The target is dual specificity protein phosphatase 23.

Target sequence: MASAMPANFSWVVPDRLAGLAMPRLPAHYRFMYEQGIRHLVSLTERSPPYHDTCPGIQVHRVRIADFCPPAPEQIQHFLQIVEDANTKGEAVAVHCMLGYGRTGTMLACYLVKTQKITGVDAIHEIRRLRPGAI

Starting binder: PRAAFYLGPNPTAEEVRRRIELLREALRRGRPRLTVEELDEVASEAGIMLYIYPDAEPDSDLGPGFYEMELPAGELFSVEDVISALEKVLKELQ

The two are predicted to dock like this:
């Protein structure tokens, strides 16, 4: 049972936080599990297909309408998920449909809050790490 | 089951025709009934991101370049259904 890297997969914080396009195959979840990912934050209306093939990854539904920014409470919820997971030595991935818009924005919010940088600087860093984001 | 596919942000009729031809070549060479992994491989080689939702309910949260189709029930799939969906897209673009 081979693993496969999901589309648009990259680490924003090595071994702790990654972004990706919506996973679409069981092999994508095997890849994430092998990378130490135990939490997948799903920003889409529809659940990512085949997530139940990998019960070792907990899916967190934090639905954001396309082209909308996350609400403050959604950002706080995301930060808590990442902090709790990383404290246990587990990594988190976050996705939307293509991994550019909503995913990029949430990742930028994470950097603003955790690195105490400006929104502009966070956007620049996310775009550097994930070309085409935001 | 519901399925969605992505052809890129601004697909042209020429690009869709090329994808159809690649799928037809794959159909001629391959088995008539494919697993989700086998169908995804064929679609990906033709430049199509394909999402099959075995248990998901339909919704409409799709952006530019995404299209939907309904696939026959079951765990095996046909490249012919993807071709038919692309032919509908091609008709809309011409």
């Amino acid at each position: 049972m081979a693993s496969a890297m999901p589309a648009n997969f990259s680490w924003v914080v090595p071994d702790r936080l990654a972004g990706l396009a919506m996973p679409r195959l069981p092999a994508h979840y095997r890849f994430m599990y092998e990378q130490g990912i135990r939490h997948l934050v799903s920003l889409t209306e529809r659940s990512p297909p085949y997530h139940d093939t990998c019960p070792g990854i907990q899916v967190h539904r934090v639905r954001i309408a396309d082209f909308c920014p996350p609400a403050p409470e959604q950002i706080q919820h995301f930060l808590q998920i990442v902090e709790d997971a990383n404290t246990k030595g587990e990594a988190v991935a976050v996705h939307c449909m293509l991994g550019y818009g909503r995913t990029g924005t949430m990742l930028a919010c994470y950097l603003v809050k955790t690195q105490k940088i400006t929104g502009v600087d966070a956007i620049h860093e996310i775009r550097r790490l994930r070309p085409g984001a935001i | 089951p519901r399925a969605a596919f992505y052809l890129g942000p601004n697909p042209t009729a020429e690009e869709v025709r090329r994808r159809i031809e690649l799928l037809r070549e794959a159909l001629r060479r391959g088995r008539p009934r494919l697993t989700v992994e086998e169908l995804d491989e064929v679609a990906s080689e033709a430049g199509i991101m394909l999402y099959i939702y075995p248990d998901a309910e339909p919704d409409s949260d799709l952006g530019p370049g995404f299209y939907e189709m309904e696939l026959p029930a079951g765990e095996l799939f046909s490249v012919e259904d993807v071709i038919s969906a692309l032919e509908k897209v091609l008709k809309e673009l011409q």

All structures and effects on binding described here are computer predictions, not laboratory measurements.

Round 1 pairs V36I with S84A. The binder's V36, in helix 2, rests against target L25 and Y50, while S84, in helix 3, has no lasting target contact. Does this variant weaken or strengthen the association?

Prediction: It weakens it, so the starting design remains the current lead. I36 touches the same residues, and A84 stays clear. Target R24 loses a hydrogen bond to binder S44 and gains one to the backbone of binder L50. This round alone cannot separate the mutations.

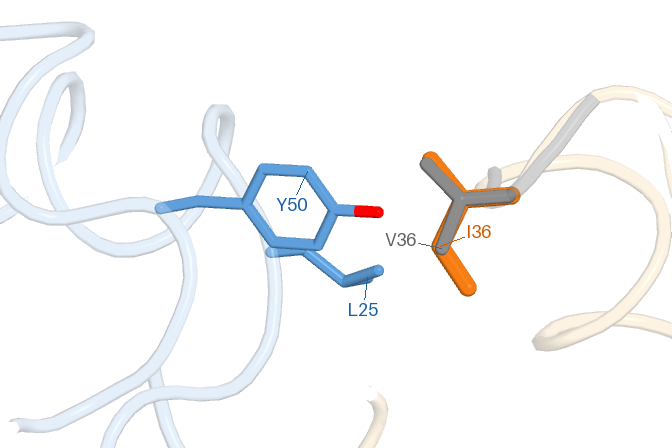
V36I beside target L25 and Y50, with the old side chain gray, the new one orange and target residues blue. Dashes in these pictures mark polar contacts in a single prediction; the text counts only contacts that most of the models share.

Round 2 tests S84A alone, away from the interface. Should it be avoided?

Prediction: Not necessarily; it is about neutral, and the lead stands. A84 makes no steady contact, though binder M49 reaches target L98 and the L50 backbone bond appears again. That points to V36I as the earlier problem, perhaps because isoleucine is too bulky there.

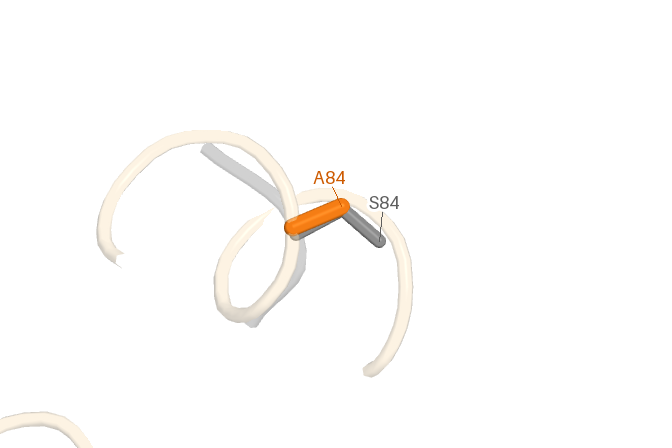
S84A, with no target residue near enough to draw.

Round 3 makes D61R in a binder loop, where the aspartate touches target E45 and forms a salt bridge with target R102. Is this a downgrade from the current lead?

Prediction: Yes, a large one. The variant cannot be placed reliably on the target. Reversing the charge probably turns attraction to R102 into repulsion.

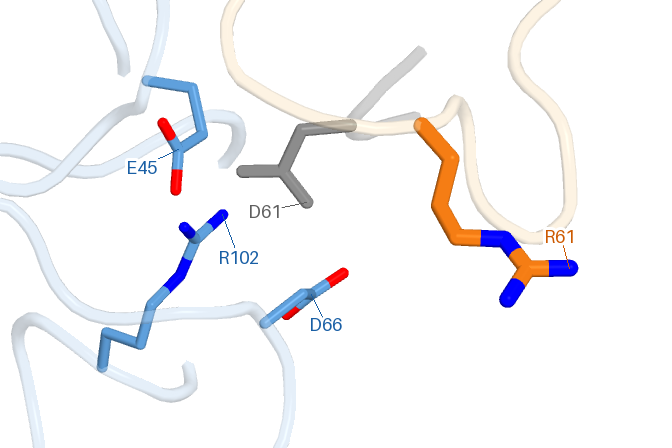
D61R overlaid on the earlier pose, with target E45, D66 and R102.

Round 4 combines S44A and Y51T. The binder's S44, in helix 2, hydrogen-bonds to target R24, and Y51, in strand 2, lies against target M22, R24 and M97. Does the pair weaken or strengthen binding?

Prediction: It strengthens it, and both mutations enter the lead. A44 gives up the hydrogen bond, while T51 touches target R24 and P49. Binder M49 now meets target R24 and L98, and the L50 backbone bonds to R24. Strand 2 seems better seated, though neither mutation can yet take the credit.

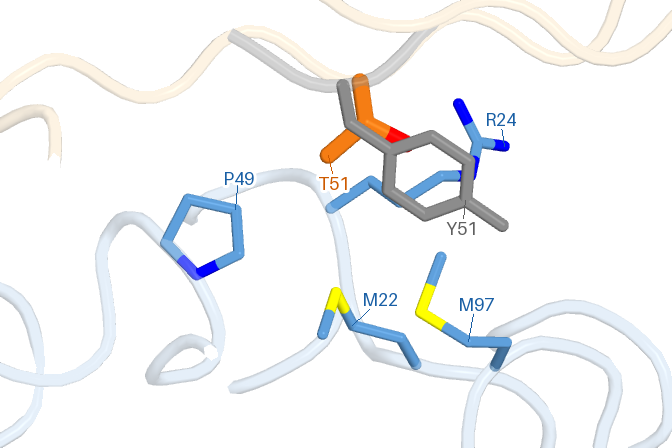
Y51T among target M22, R24, P49 and M97.

Round 5 applies T51Y, replacing the threonine that touches target R24 and P49. Should this reversal be avoided?

Prediction: Yes, binding drops sharply. Y51 contacts target M22 and R24, but binder M49 loses target R24 and L98, and binder Y53 loses M22. This isolates the benefit of threonine, which likely leaves its neighbors room to settle.

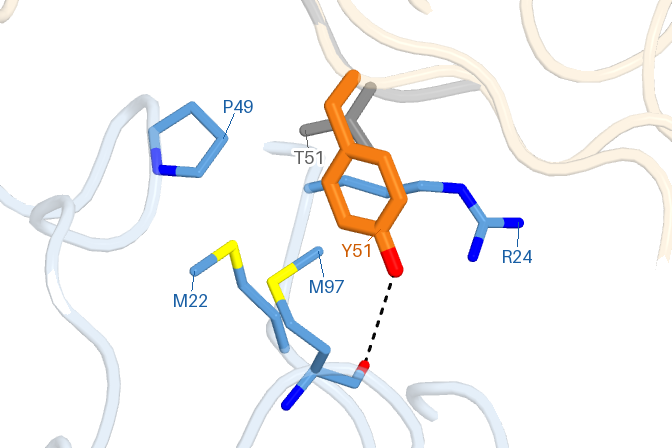
T51Y among target M22, R24, P49 and M97.

Round 6 brings D40M and M49D. The binder's D40, in helix 2, forms a salt bridge with target R24 and touches L25; M49, in strand 2, leans on target R24 and L98. Is the variant a step down?

Prediction: Yes, a steep one, with no dependable binding pose. Losing the salt bridge or putting a charge beside hydrophobic L98 could each contribute.

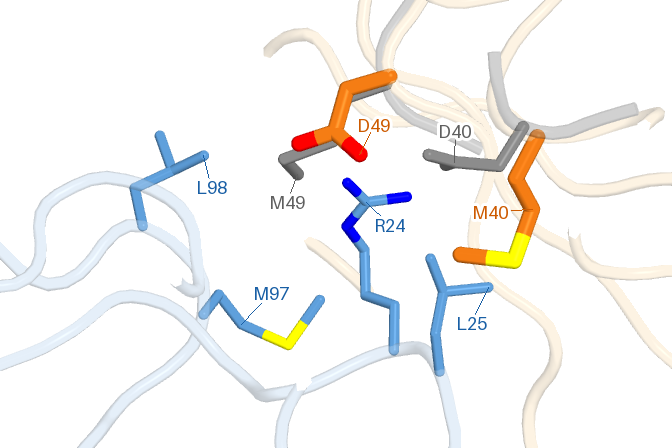
M49D and D40M overlaid on the earlier pose, with target R24, L25, M97 and L98.

Round 7 tries F66L in strand 3, where the binder's phenylalanine covers target M97 and L98. Does it loosen or tighten the association?

Prediction: It loosens it. L66 only grazes M97, and binder M49 also loses L98. Leucine probably lacks the breadth to cover this hydrophobic patch.

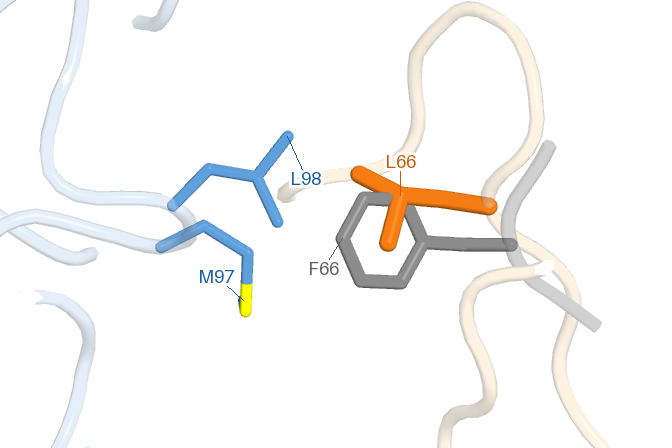
F66L beside target M97 and L98.

Round 8 changes two binder loop residues, with E57K and S60D. E57 lies along target R46 and hydrogen-bonds to the backbone of target S47, while S60 brushes target E45. Should the pair be avoided?

Prediction: Yes, binding falls heavily, and no trustworthy pose emerges. Each mutation may bring like charges together, lysine near R46 and aspartate near E45, so the blame cannot be divided.

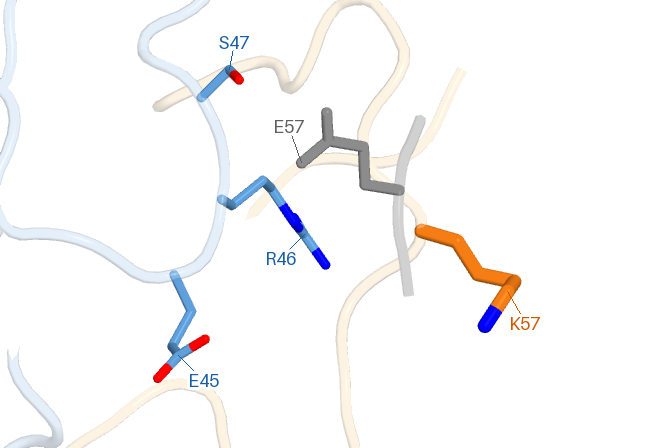
E57K overlaid on the earlier pose, with target E45, R46 and S47.

Round 9 makes A44S in helix 2, where the binder's alanine has no steady target contact. Is it a downgrade?

Prediction: No, an upgrade, and serine returns to the lead. S44 only skims target R24, so the contacts hardly explain the gain. Y51T is now the sole change from the start.

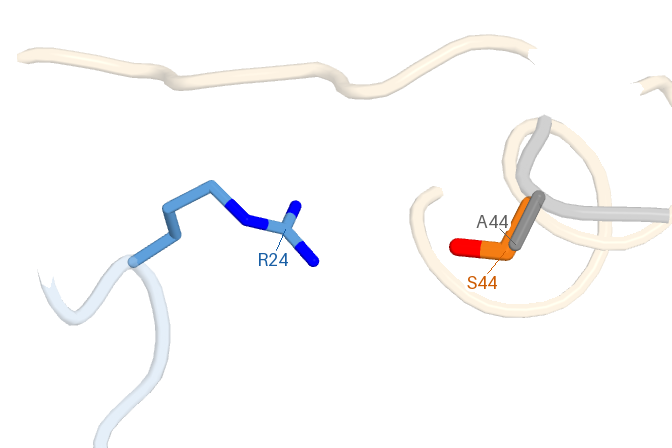
A44S near target R24.

Round 10 introduces Y53W in strand 2, where the binder's tyrosine nestles against target M22, R46 and P49. Does it weaken or strengthen binding?

Prediction: It strengthens it, and W53 joins the lead. Tryptophan keeps those contacts and adds a hydrogen bond to the backbone of target S47. Binder E57 gains further contacts with S47, and the backbone of binder S60 bonds to R46. The larger ring, with its NH donor, plausibly fills the site better and steadies the following loop.

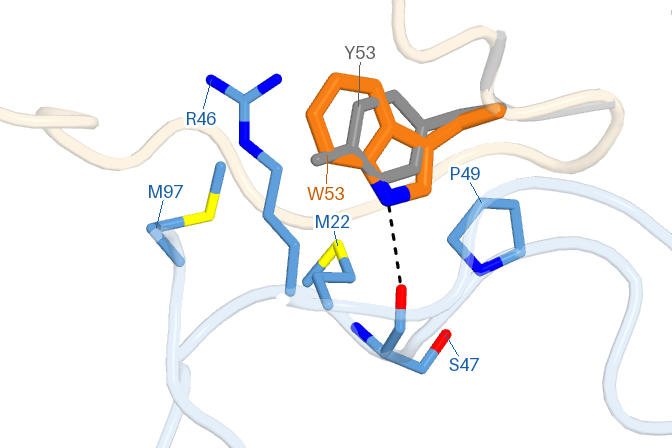
Y53W among target M22, R46, S47, P49 and M97.

Round 11 tests D40V, replacing the helix 2 aspartate that pairs with target R24 and touches L25. Should it be avoided?

Prediction: Not necessarily; binding is about level, and the lead keeps D40. Valine retains L25, while the salt bridge disappears, as does a bond from the binder's P58 backbone to target R46. The bridge seems dispensable, which casts suspicion on M49D in round 6 without proving it responsible.

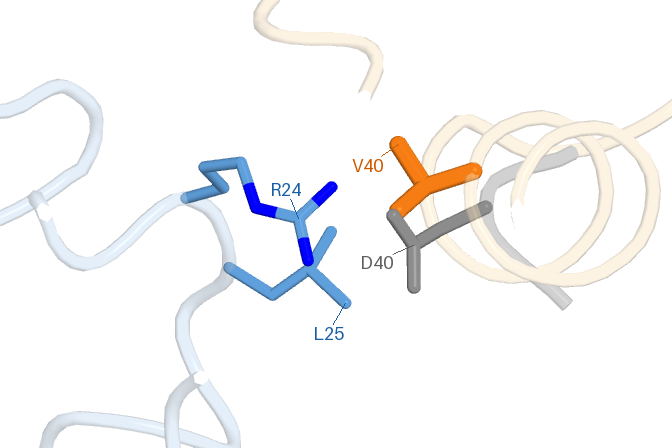
D40V beside target R24 and L25.

Round 12 makes L62F in the binder's loop, where leucine sits against target R46 and M97. Is this a step down from the current lead?

Prediction: Yes, a large one. F62 touches both residues, but binder E57 loses some of its hold on target S47, and binder S60 loses its backbone bond to R46. The ring may push the loop out of position.

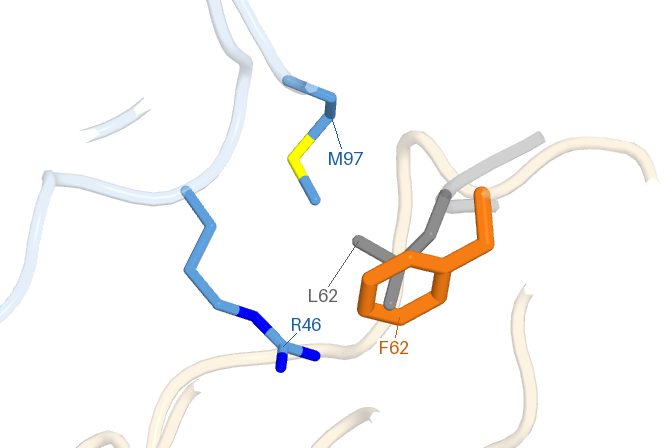
L62F beside target R46 and M97.

Round 13 tries L62W at that same leucine, next to target R46 and M97. Does it weaken or strengthen the association?

Prediction: It weakens it greatly. W62 keeps both contacts, yet binder E57 loses its hydrogen bonds and packing with target S47. Again, bulk seems to disturb the loop.

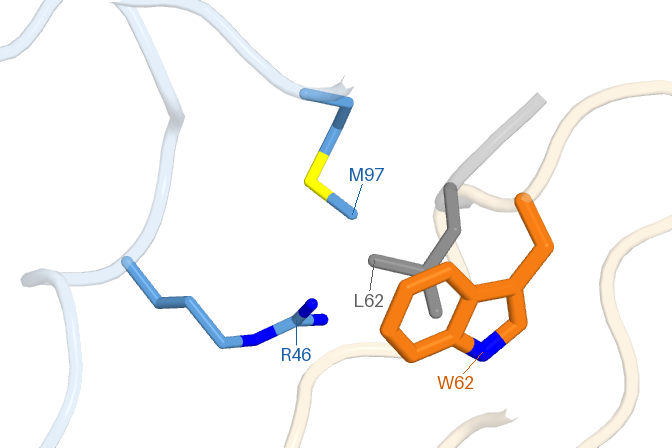
L62W beside target R46 and M97.

Round 14 places L50W in strand 2, where the binder's leucine bonds to target R24 through its backbone. Should it be avoided?

Prediction: Yes, binding drops. The backbone bond survives, but binder E57 loosens its grip on target S47. The cost appears indirect, perhaps from the large side chain nudging the binder's fold.

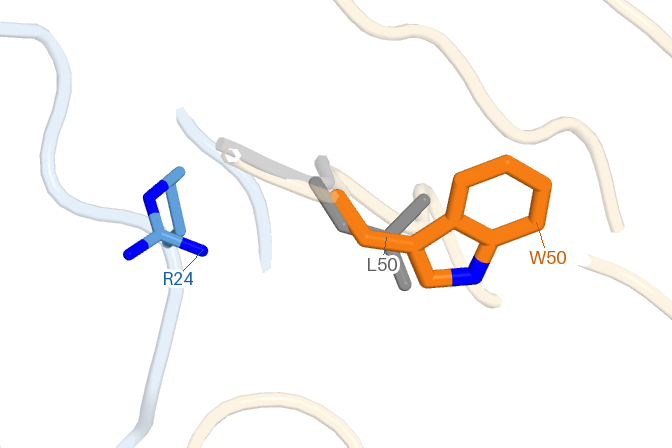
L50W near target R24.

Round 15 tests L62Y, again replacing the loop leucine that meets target R46 and M97. Is it a downgrade?

Prediction: Yes, a severe one. Y62 makes only glancing contact with either, and binder E57 comes away from target S47. All three aromatics disrupt that contact, suggesting the site suits a smaller, aliphatic side chain.

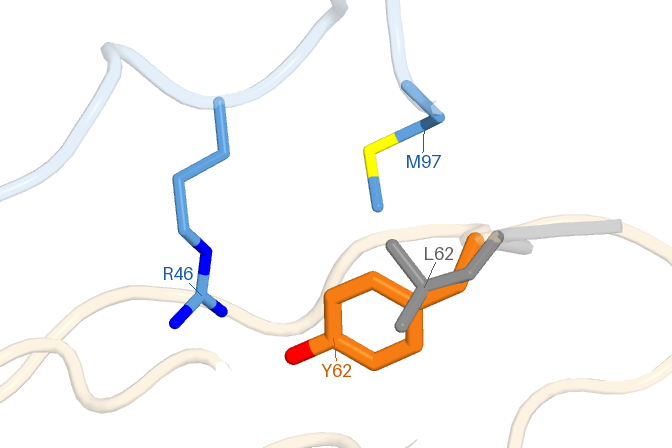
L62Y beside target R46 and M97.

Round 16 makes E57F. This binder loop glutamate lies against target R46 and S47, with hydrogen bonds to S47 that include its backbone. Does the mutation weaken or strengthen binding?

Prediction: It weakens it greatly. The pose shifts, F57 finds no lasting contact, and the binder's P58 backbone loses its bond to R46. Phenylalanine offers neither hydrogen bonds nor negative charge, which likely unmoors the loop.

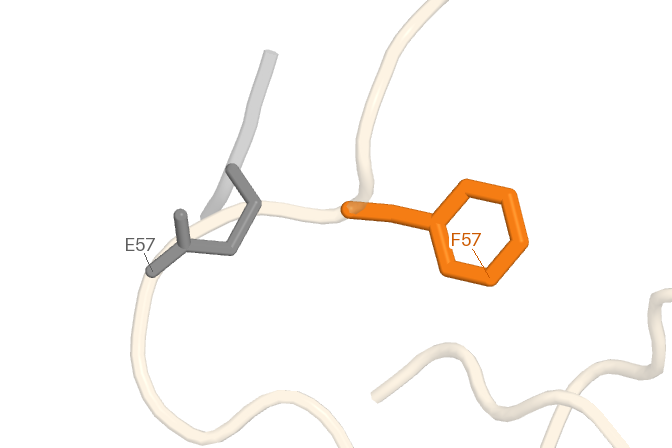
E57F with the old binder overlaid on the new pose, and no target residue near enough to draw.

The best design overall comes from round 10. It carries Y51T and Y53W and is predicted to bind far better than the start, with a confidently modelled interface.

Final binder: PRAAFYLGPNPTAEEVRRRIELLREALRRGRPRLTVEELDEVASEAGIMLTIWPDAEPDSDLGPGFYEMELPAGELFSVEDVISALEKVLKELQ

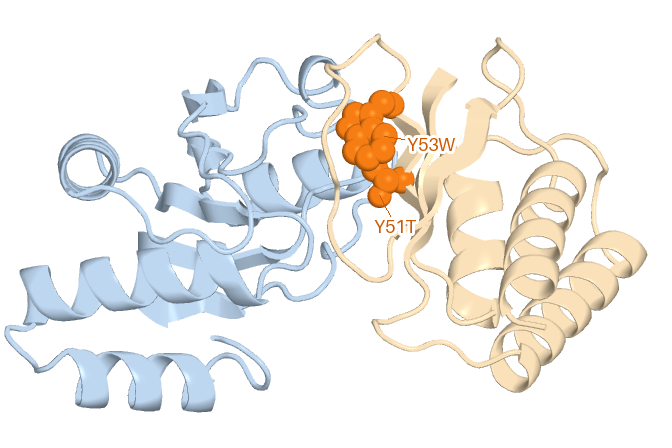
The final complex, with the target pale blue, the binder pale orange and side chains changed from the start as orange spheres.

For this target, the predictions favor a binder whose strand 2 sits close, with a small threonine at 51 against target R24 and P49, and tryptophan at 53 against M22, R46 and P49. Target M97 and L98 suit hydrophobic cover from the binder's F66, M49 and L62. Target R46 and S47 suit polar partners, supplied by binder E57 and S60. In helix 2, valine is preferred at 36 and serine at 44, while 40 accepts aspartate or valine.

The predictions argue against aromatics at binder positions 51, 57 and 62, tryptophan at 50, leucine at 66 and arginine at 61. The pairs D40M with M49D and E57K with S60D also fare badly. Extra bulk often keeps its own contacts while costing those of its neighbors, so a mutation is best judged across the whole interface.